Editing a nanobody against a Sorangium ester cyclase

The starting design was a 113-residue nanobody, modelled with its CDR2 against a helical face of an ester cyclase from Sorangium and its CDR3 between that face and a neighbouring loop. Nothing was measured in a laboratory: the structures were computed, and each effect was judged from the predicted interface.

Target: MSTHDLKSLYREYVEAVWHRRNVAAADDYFTDDVVDHAAPPQQGPGLAGLKATFAMFLEAFPDFHITIEDLIAEGDKLVARVSFTGTHRGAYHGIPATNRAIASGGTHIVRYVGKKVAEHWAHSDDLRTRQQLGLLPAPGQ

Starting binder: DVQLVESGGGLVQPGGSLRLSCAASESITSTDMLAWYRQGPGEQRELVAVIFPSGFIIYADSVKGRFTISRDNAKNMVYLLMSNLRPEDTAVYYCNRNFDTPWGQGTQVTVSS

Here is the predicted structure of the unmutated complex.
């Protein structure tokens, strides 16, 4: 699988799952036993857990949008630097809707087996996001 | 914070059915996500089913077609109807609201031999 092919698969996944808001489409892009090293404690293992986290996020942010800023591929791994926007309209990890906007970002690393992601890491600017939601004080407050 | 209380577990033969219930001490609203998890002997706790505010439902592959999650917001209840039970379904079952912590005591389901 070429590096160009991995980048295309990742763009397809973002469109199919996130922009079309179709959690079931994840079946086409992830292995059933995918390992998510970025999983929150409640997610649980495998694709079922990952889909539950996707659905929670989509329910909490009905207008969620991801912009792919960079894609870097080598061997069987792809790195995506992304930014995202949304408005907090629903429950998210027990936090009721704040109606505040977010504009944040992160880096995702995925390992492919064939056309499907088998392993995932992520490092996101969670501090910025929590500050935007009013869950943490801004600097100087 | 008063927790969710699970009930309805027991000993059942393979192929049998059970209905698990979870009573919430706080009001369940239409905006809540409600889930069932289970933990077998020596295993990690795993997601069994979740029902979202939109009505979207996710089941673990191992239980799809055999288990049904439902909710009754007026009674502050969430249910898990388990059918065609197998020995590997033996576990402590826990309910969960909004993917929050902590966990309750759970209810033991044992599917004999």
């Amino acid at each position: 699988m070429s590096t160009h092919d991995l980048k295309s698969l990742y763009r397809e996944y973002v469109e199919a799952v996130w922009h079309r808001r179709n959690v079931a489409a994840a079946d086409d892009y992830f292995t059933d036993d995918v390992v998510d090293h970025a999983a929150p404690p409640q997610q649980g293992p495998g694709l079922a857990g990952l889909k539950a986290t996707f659905a929670m996020f989509l329910e909490a942010f009905p207008d969620f949008h991801i912009t792919i800023e960079d894609l870097i591929a080598e061997g069987d791994k792809l790195v995506a630097r992304v930014s995202f926007t949304g408005t907090h309209r629903g429950a998210y990890h027990g936090i009721p809707a704040t109606n505040r906007a977010i504009a944040s970002g992160g880096t995702h690393i995925v390992r492919y087996v064939g056309k499907k992601v088998a392993e995932h890491w992520a490092h996101s600017d969670d501090l910025r996001t929590r500050q935007q939601l009013g869950l943490l004080p801004a600097p100087g407050q | 914070d008063v927790q969710l209380v699970e009930s309805g577990g027991g000993l059942v033969q393979p192929g049998g059915s059970l209905r698990l219930s979870c009573a919430a001490s706080e009001s369940i609203t239409s905006t809540d996500m409600l889930a069932w998890y289970r933990q077998g002997p020596g295993e990690q706790r795993e997601l069994v089913a979740v029902i979202f505010p939109s009505g979207f439902i996710i089941y673990a592959d191992s239980v799809k077609g055999r288990f049904t999650i439902s909710r009754d917001n007026a009674k502050n209840m969430v249910y898990l109807l388990m059918s065609n039970l197998r020995p590997e379904d033996t576990a402590v079952y826990y309910c969960n609201r909004n993917f929050d912590t902590p966990w309750g005591q759970g209810t033991q389901v044992t599917v004999s031999s």

Numbering ran sequentially along each chain, without an antibody scheme. The binder's Phe52 and Phe99 shared the target's Ala52 and Met56, flanked by binder Met33, Phe56 and Ile58. Hydrogen bonds joined binder Tyr37, Ser54 and Asn98 to target Gln42, Glu59 and Gly94, respectively. Each step edited the baseline, meaning the best binder so far.

Step 1, p.Asn98Gly, removed a CDR3 side chain that rested on target Ala91, beside the backbone bond to Gly94. The predicted grip loosened, and the edit was dropped. No reliable pose emerged. Glycine can still form backbone bonds, so lost packing or added flexibility was the likelier cause.

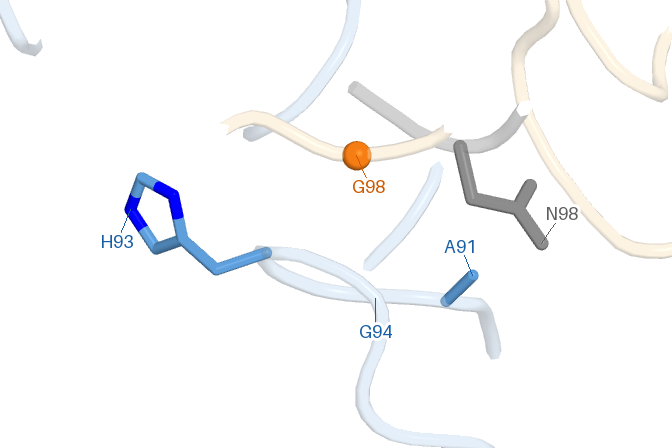
The p.Asn98Gly edit, with the old side chain in gray, the new residue in orange, and target Ala91, His93 and Gly94 in blue. Each close-up shows one of several predicted models, with close polar atoms joined by dashes; some don't hold up in repeat predictions, and the text doesn't count them.

Step 2, p.Pro53Tyr, replaced a CDR2 proline that grazed target Glu59. Predicted affinity went down, and the baseline stood. The variant could not be placed with confidence; the proline may have mattered more for loop shape than for contact.

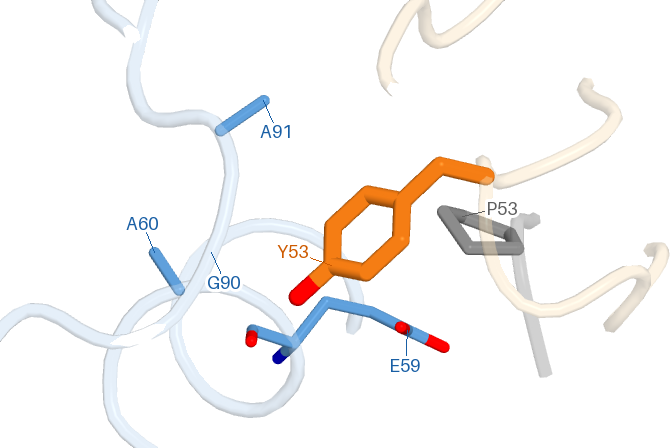
The p.Pro53Tyr edit near target Glu59 and Ala91.

Step 3 combined p.Met33Leu, p.Phe52Val and p.Asn98Arg. The CDR1 methionine had touched target Met56 and Ala91, the phenylalanine target Ala52, Ala55, Met56 and Glu59, and the asparagine target Ala91 and Gly94. The variant was predicted to engage less strongly than the baseline and was discarded. Its pose was uncertain, and no single edit could be blamed.

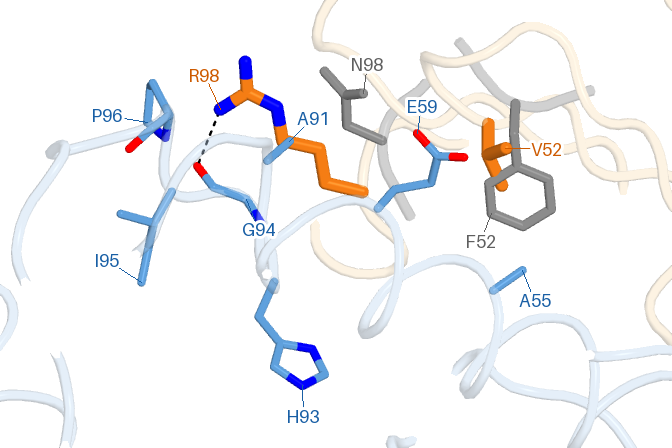
The p.Phe52Val and p.Asn98Arg edits with target Ala55, Glu59, Ala91 and Gly94.

Step 4 joined p.Thr31Gly, p.Ser54Gln and p.Thr101Ser. The threonines, in CDR1 and CDR3, had brushed target Ala91 and Gln42, respectively, while the serine bonded to target Glu59. The set destabilized the modelled complex and was not kept. No dependable pose resulted, though disturbing the serine's bond was one possible cause.

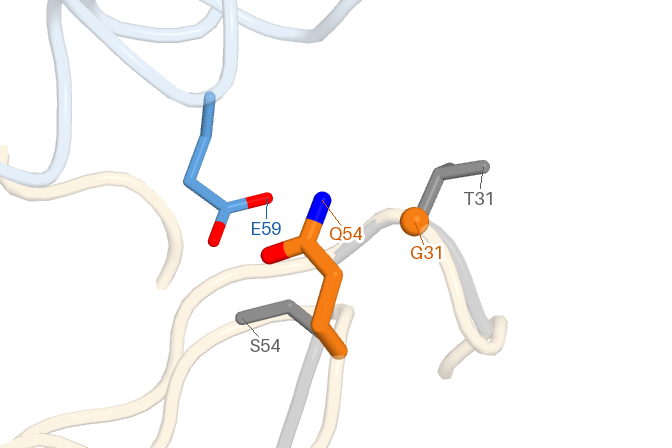
The p.Ser54Gln and p.Thr31Gly edits with target Glu59, overlaid on the baseline pose.

Step 5, p.Pro53Arg, returned to the proline at the edge of target Glu59. The prediction was a probable impairment, with no clear placement, so proline stayed. Neither an aromatic ring nor a complementary charge had helped, consistent with a need for proline's constrained backbone.

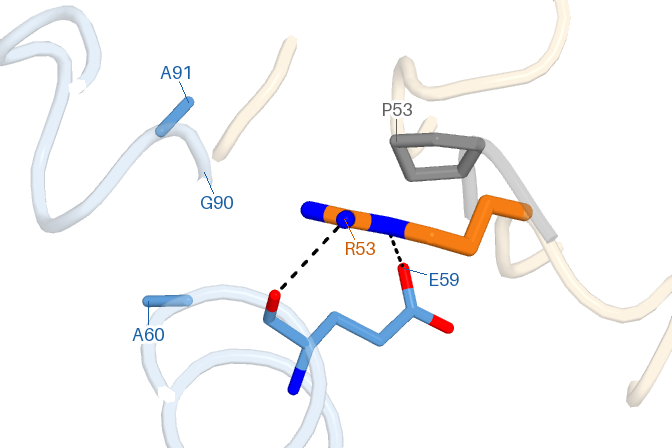
The p.Pro53Arg edit near target Glu59 and Ala91.

Step 6, p.Phe99Leu, changed the CDR3 ring lying against target Gln42, Ala52 and Met56. Predicted engagement faded, and the edit was set aside. The new contacts were unresolved, but leucine probably filled the space less completely.

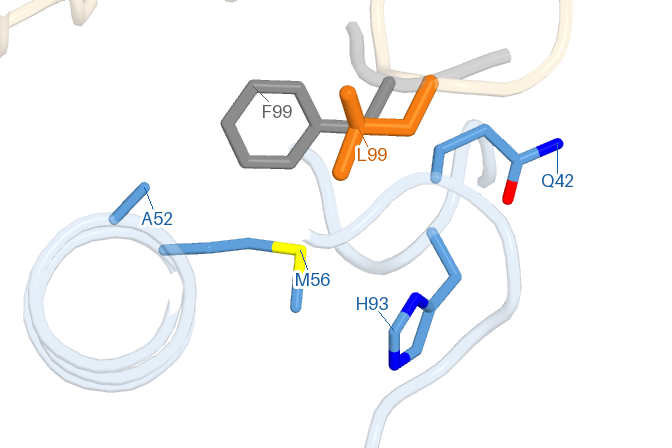
The p.Phe99Leu edit among target Gln42, Ala52 and Met56.

Step 7, p.Phe99Asp, put an acid in place of the same ring. The computed grip weakened, leaving the baseline in place. No trustworthy pose was found; a short carboxylate would plausibly lose packing and be costly to bury against alanine and methionine.

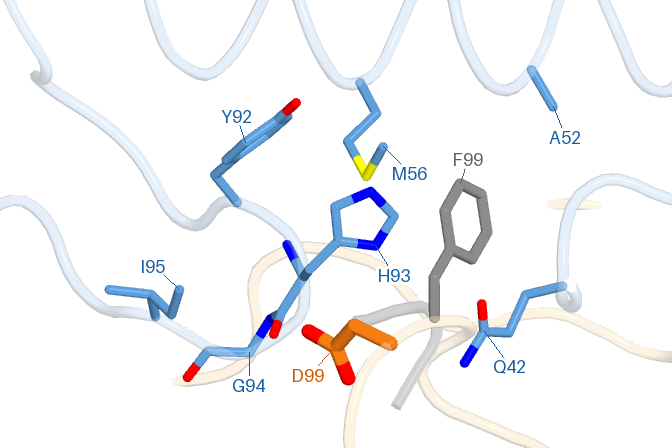
The p.Phe99Asp edit with target Gln42, Ala52 and Met56, overlaid on the baseline pose.

Step 8, p.Phe99Tyr, added only a hydroxyl to that ring. Predicted affinity fell, and phenylalanine was retained. The placement was uncertain, but the result suggested that the site poorly accommodated a polar tip.

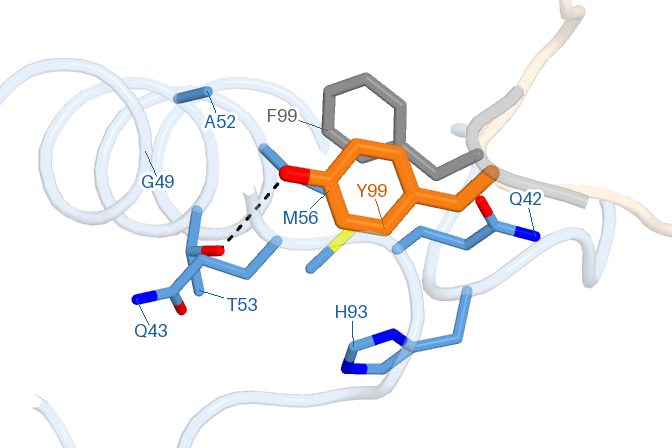
The p.Phe99Tyr edit among target Gln42, Ala52, Thr53 and Met56.

Step 9 combined p.Thr31Trp, p.Ile58Trp and p.Thr101His. The CDR2 isoleucine had leaned on target Lys51 and Ala52, while the threonines skimmed target Ala91 and Gln42. The modelled variant engaged less strongly than the baseline and was dropped. It had no settled pose; crowding was plausible, but could not be assigned to any one enlargement.

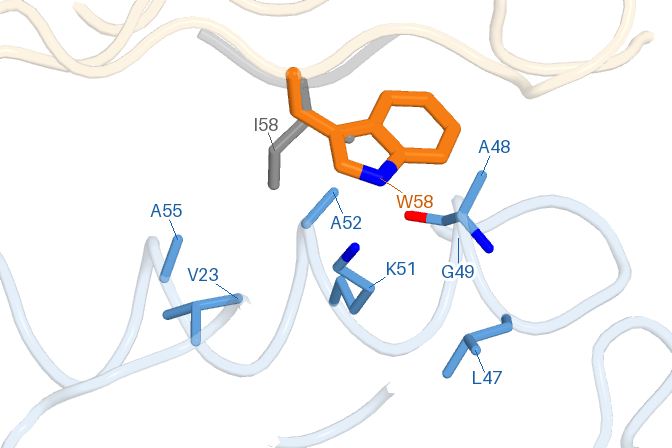
The p.Ile58Trp edit with target Ala48, Lys51 and Ala52, overlaid on the baseline pose.

Step 10 brought together p.Phe56Leu, p.Asp100Glu and p.Thr101Glu. The CDR2 phenylalanine had covered target Val23 and Ala55; in CDR3, the aspartate had grazed target Gln42 and Gly94, and the threonine Gln42. The set stabilized the predicted complex and became the baseline. Binder Leu56 touched its partners only lightly, Glu100 settled against target Gly94, and binder Glu101 remained marginal. Elsewhere, binder Glu46 met target Pro45, binder Lys64 approached the like-charged target Lys51, and binder Asn98 lost its backbone bond. This step alone could not apportion the credit.

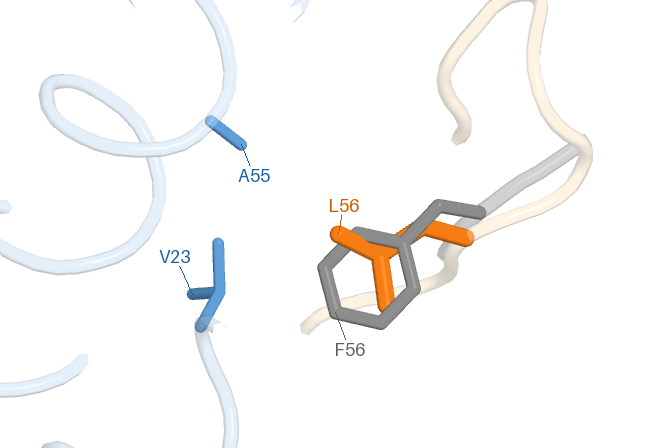
The p.Phe56Leu edit beside target Val23 and Ala55.

Step 11, p.Thr31Asn, altered a CDR1 residue that now lacked any consistent target contact. It was computed to be a probable impairment and was not kept. The asparagine just reached target Ala91, which did not explain the loss.

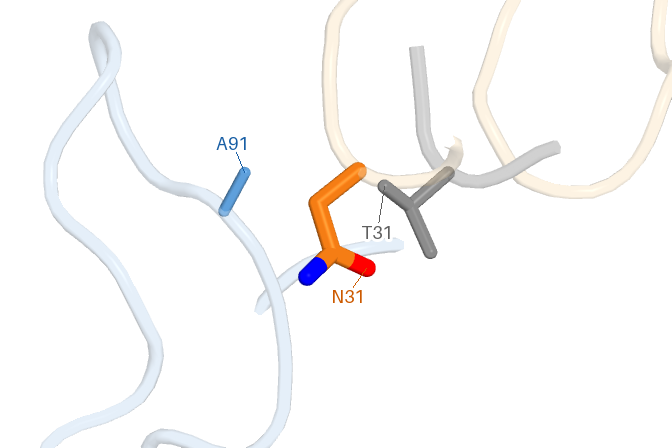
The p.Thr31Asn edit near target Ala91.

Step 12, p.Leu56Tyr, placed a ring where leucine skimmed target Val23 and Ala55. Predicted engagement faded sharply, so leucine stayed. No reliable pose remained. Since phenylalanine had fitted here earlier, the hydroxyl may have been too much for this small nonpolar patch.

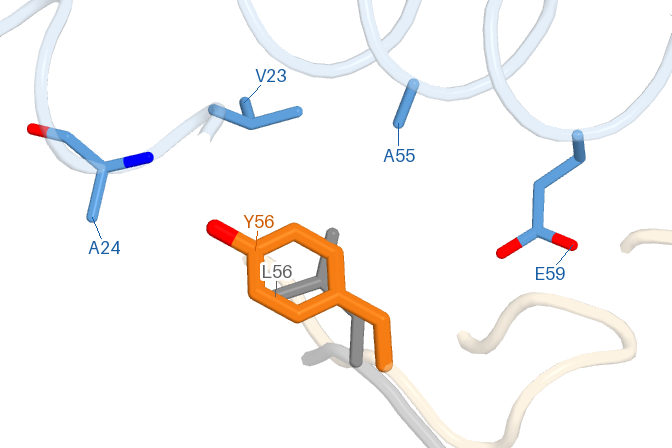
The p.Leu56Tyr edit with target Val23, Ala55 and Glu59.

Step 13, p.Val50Ile, enlarged a CDR2 residue in faint contact with target Ala52. The modelled grip loosened, and valine was retained. Isoleucine touched that alanine no more firmly. Binder Pro53 gained packing against target Glu59, binder Asn98 recovered its bond, and the two lysines parted, so the contacts did not account for the decline.

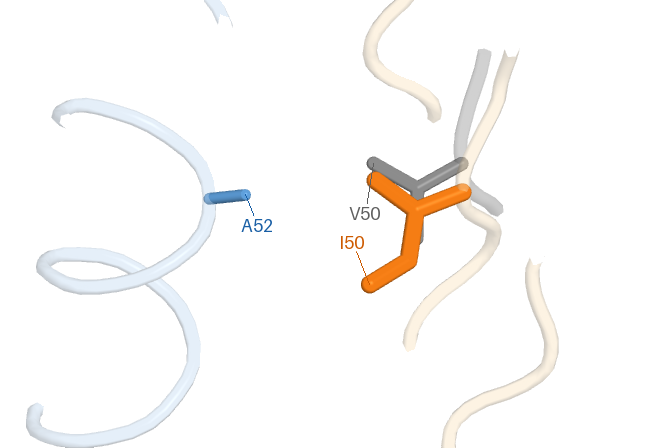
The p.Val50Ile edit beside target Ala52.

Step 14, p.Glu100Asp, restored the original, shorter acid where glutamate rested on target Gly94. Predicted affinity went up, making this the baseline. Aspartate kept that contact, binder Asn98 regained its backbone bond, binder Trp103 met target Gln42, and the lysines separated. The shorter chain perhaps seated CDR3 better. By inference, the gain in step 10 had come from p.Phe56Leu, p.Thr101Glu or both, and these were carried forward.

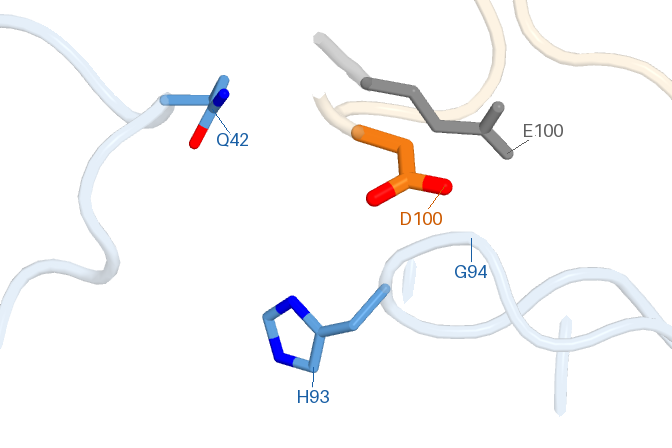
The p.Glu100Asp edit with target Gln42, His93 and Gly94.

Step 15 combined p.Thr31Ser, p.Ser54Asp and p.Glu101Val. The threonine and glutamate had brushed target Ala91 and Gln42, respectively, while the serine made side-chain and backbone hydrogen bonds to target Glu59. The set greatly destabilized the computed complex and was discarded. The pose was unresolved. Repulsion between the new aspartate and target Glu59 was a reasonable suspect, although that edit was not isolated.

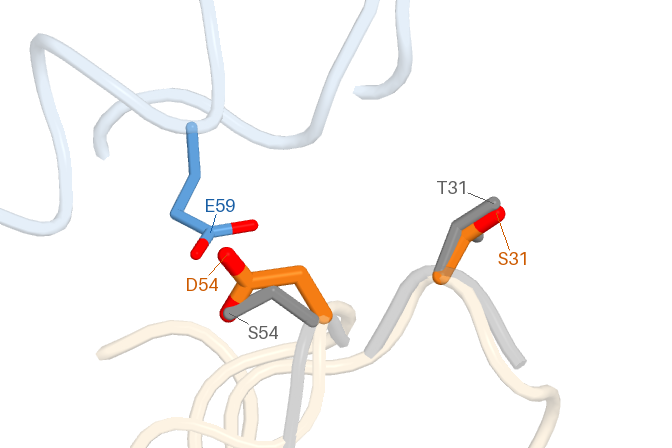
The p.Ser54Asp and p.Thr31Ser edits with target Glu59, overlaid on the baseline pose.

Step 16, p.Phe99Arg, exchanged the ring against target Gln42, Ala52 and Met56 for a long cation. The prediction was a probable impairment, and the baseline held. Arginine lay along target Gln42, Thr53 and Met56, with a backbone bond to Gln42 and a hydrogen bond to Thr53, but left Ala52. Binder Met33 and Asp100 also lost their packing against target Ala91 and Gly94. The polar bonds apparently did not repay the loss of the ring's fit.

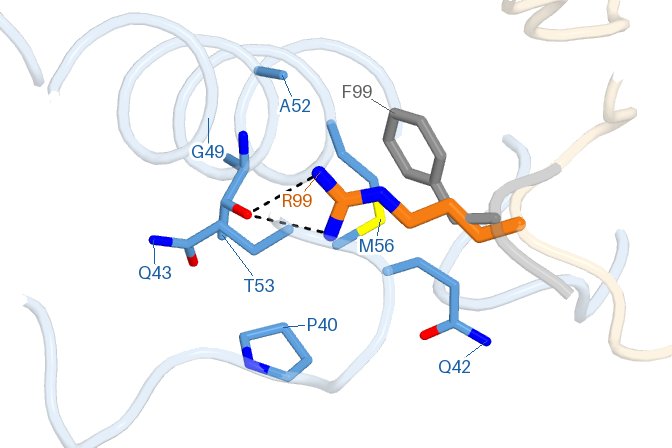
The p.Phe99Arg edit among target Gln42, Ala52, Thr53 and Met56.

Step 17, p.Ile58Asp, replaced a side chain nestled against target Ala48, Lys51 and Ala52. Expected engagement dropped steeply, and isoleucine stayed. The variant had no convincing placement. Despite the lysine's charge, its hydrocarbon stem and the alanines probably called for a nonpolar partner.

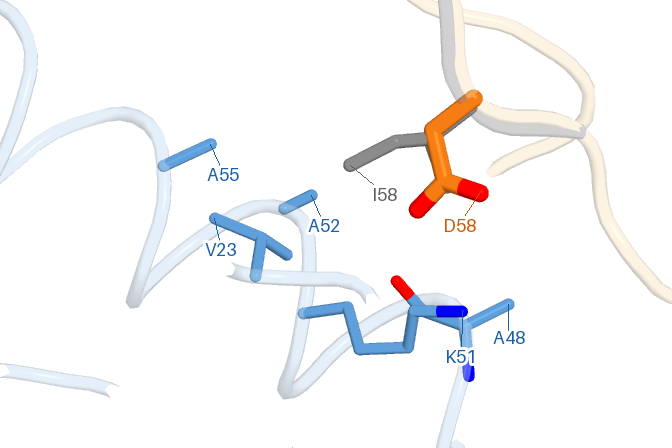
The p.Ile58Asp edit with target Ala48, Lys51 and Ala52, overlaid on the baseline pose.

Step 18, p.Phe52Met, replaced the CDR2 ring spanning target Ala52, Ala55, Met56 and Glu59. The predicted grip tightened greatly, and the edit was kept. Methionine held all those partners except Ala52, and the binder's framework Leu47 came against target Ala48 and Gly49. Binder Met33 lost its packing with target Ala91, while binder Asn98 and Asp100 lost their bond and packing with target Gly94. A slimmer, flexible side chain may have let the nanobody settle against the helix at the loop's expense.

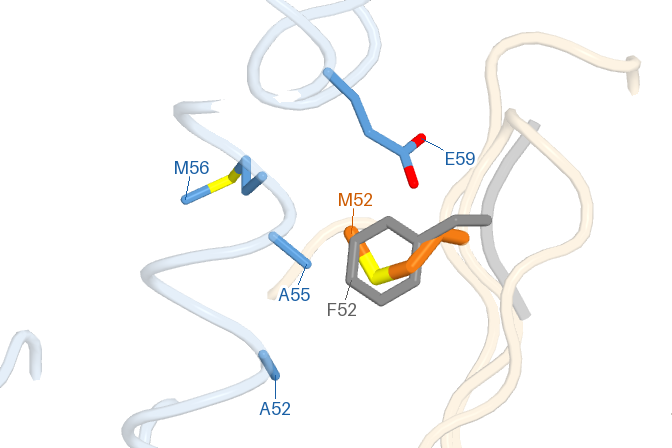
The p.Phe52Met edit with target Ala52, Ala55, Met56 and Glu59.

That variant was the best overall. It carried p.Phe52Met, p.Phe56Leu and p.Thr101Glu, had a confidently modelled interface, and was predicted to bind far better than the start.

Final binder: DVQLVESGGGLVQPGGSLRLSCAASESITSTDMLAWYRQGPGEQRELVAVIMPSGLIIYADSVKGRFTISRDNAKNMVYLLMSNLRPEDTAVYYCNRNFDEPWGQGTQVTVSS

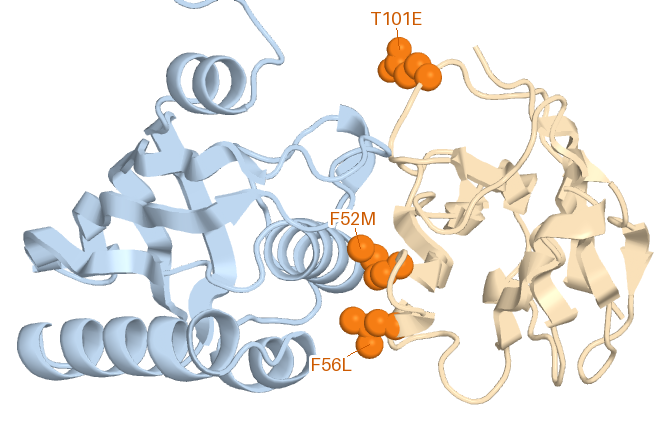
The whole final complex, with the target pale blue, the binder pale orange, and side chains that differ from the start as orange spheres.

Taken together, the predictions favored a close, largely nonpolar fit to the target's helical surface from Ala48 to Glu59. On the binder, this meant methionine over phenylalanine at 52, isoleucine at 58, and phenylalanine at 99, where leucine, aspartate, tyrosine and arginine all fared worse. Binder Ser54 and Tyr37 supplied hydrogen bonds to target Glu59 and the Gln42 backbone. The binder's framework added packing through Gln44 and Glu46 against target Pro45, and through Leu47 against target Ala48 and Gly49. Binder Leu56 and Glu101 were supported only as a pair.

The predictions also favored keeping binder Thr31, Val50, Pro53 and Asn98, and avoiding tyrosine at 56, an acid at 58 and probably an acid at 54. They tolerated losing the bond to target Gly94, as well as like charges between binder Asp61 and Lys64 and target Asp32 and Lys51, respectively. Fit along the helix appeared to matter more than additional hydrogen bonds.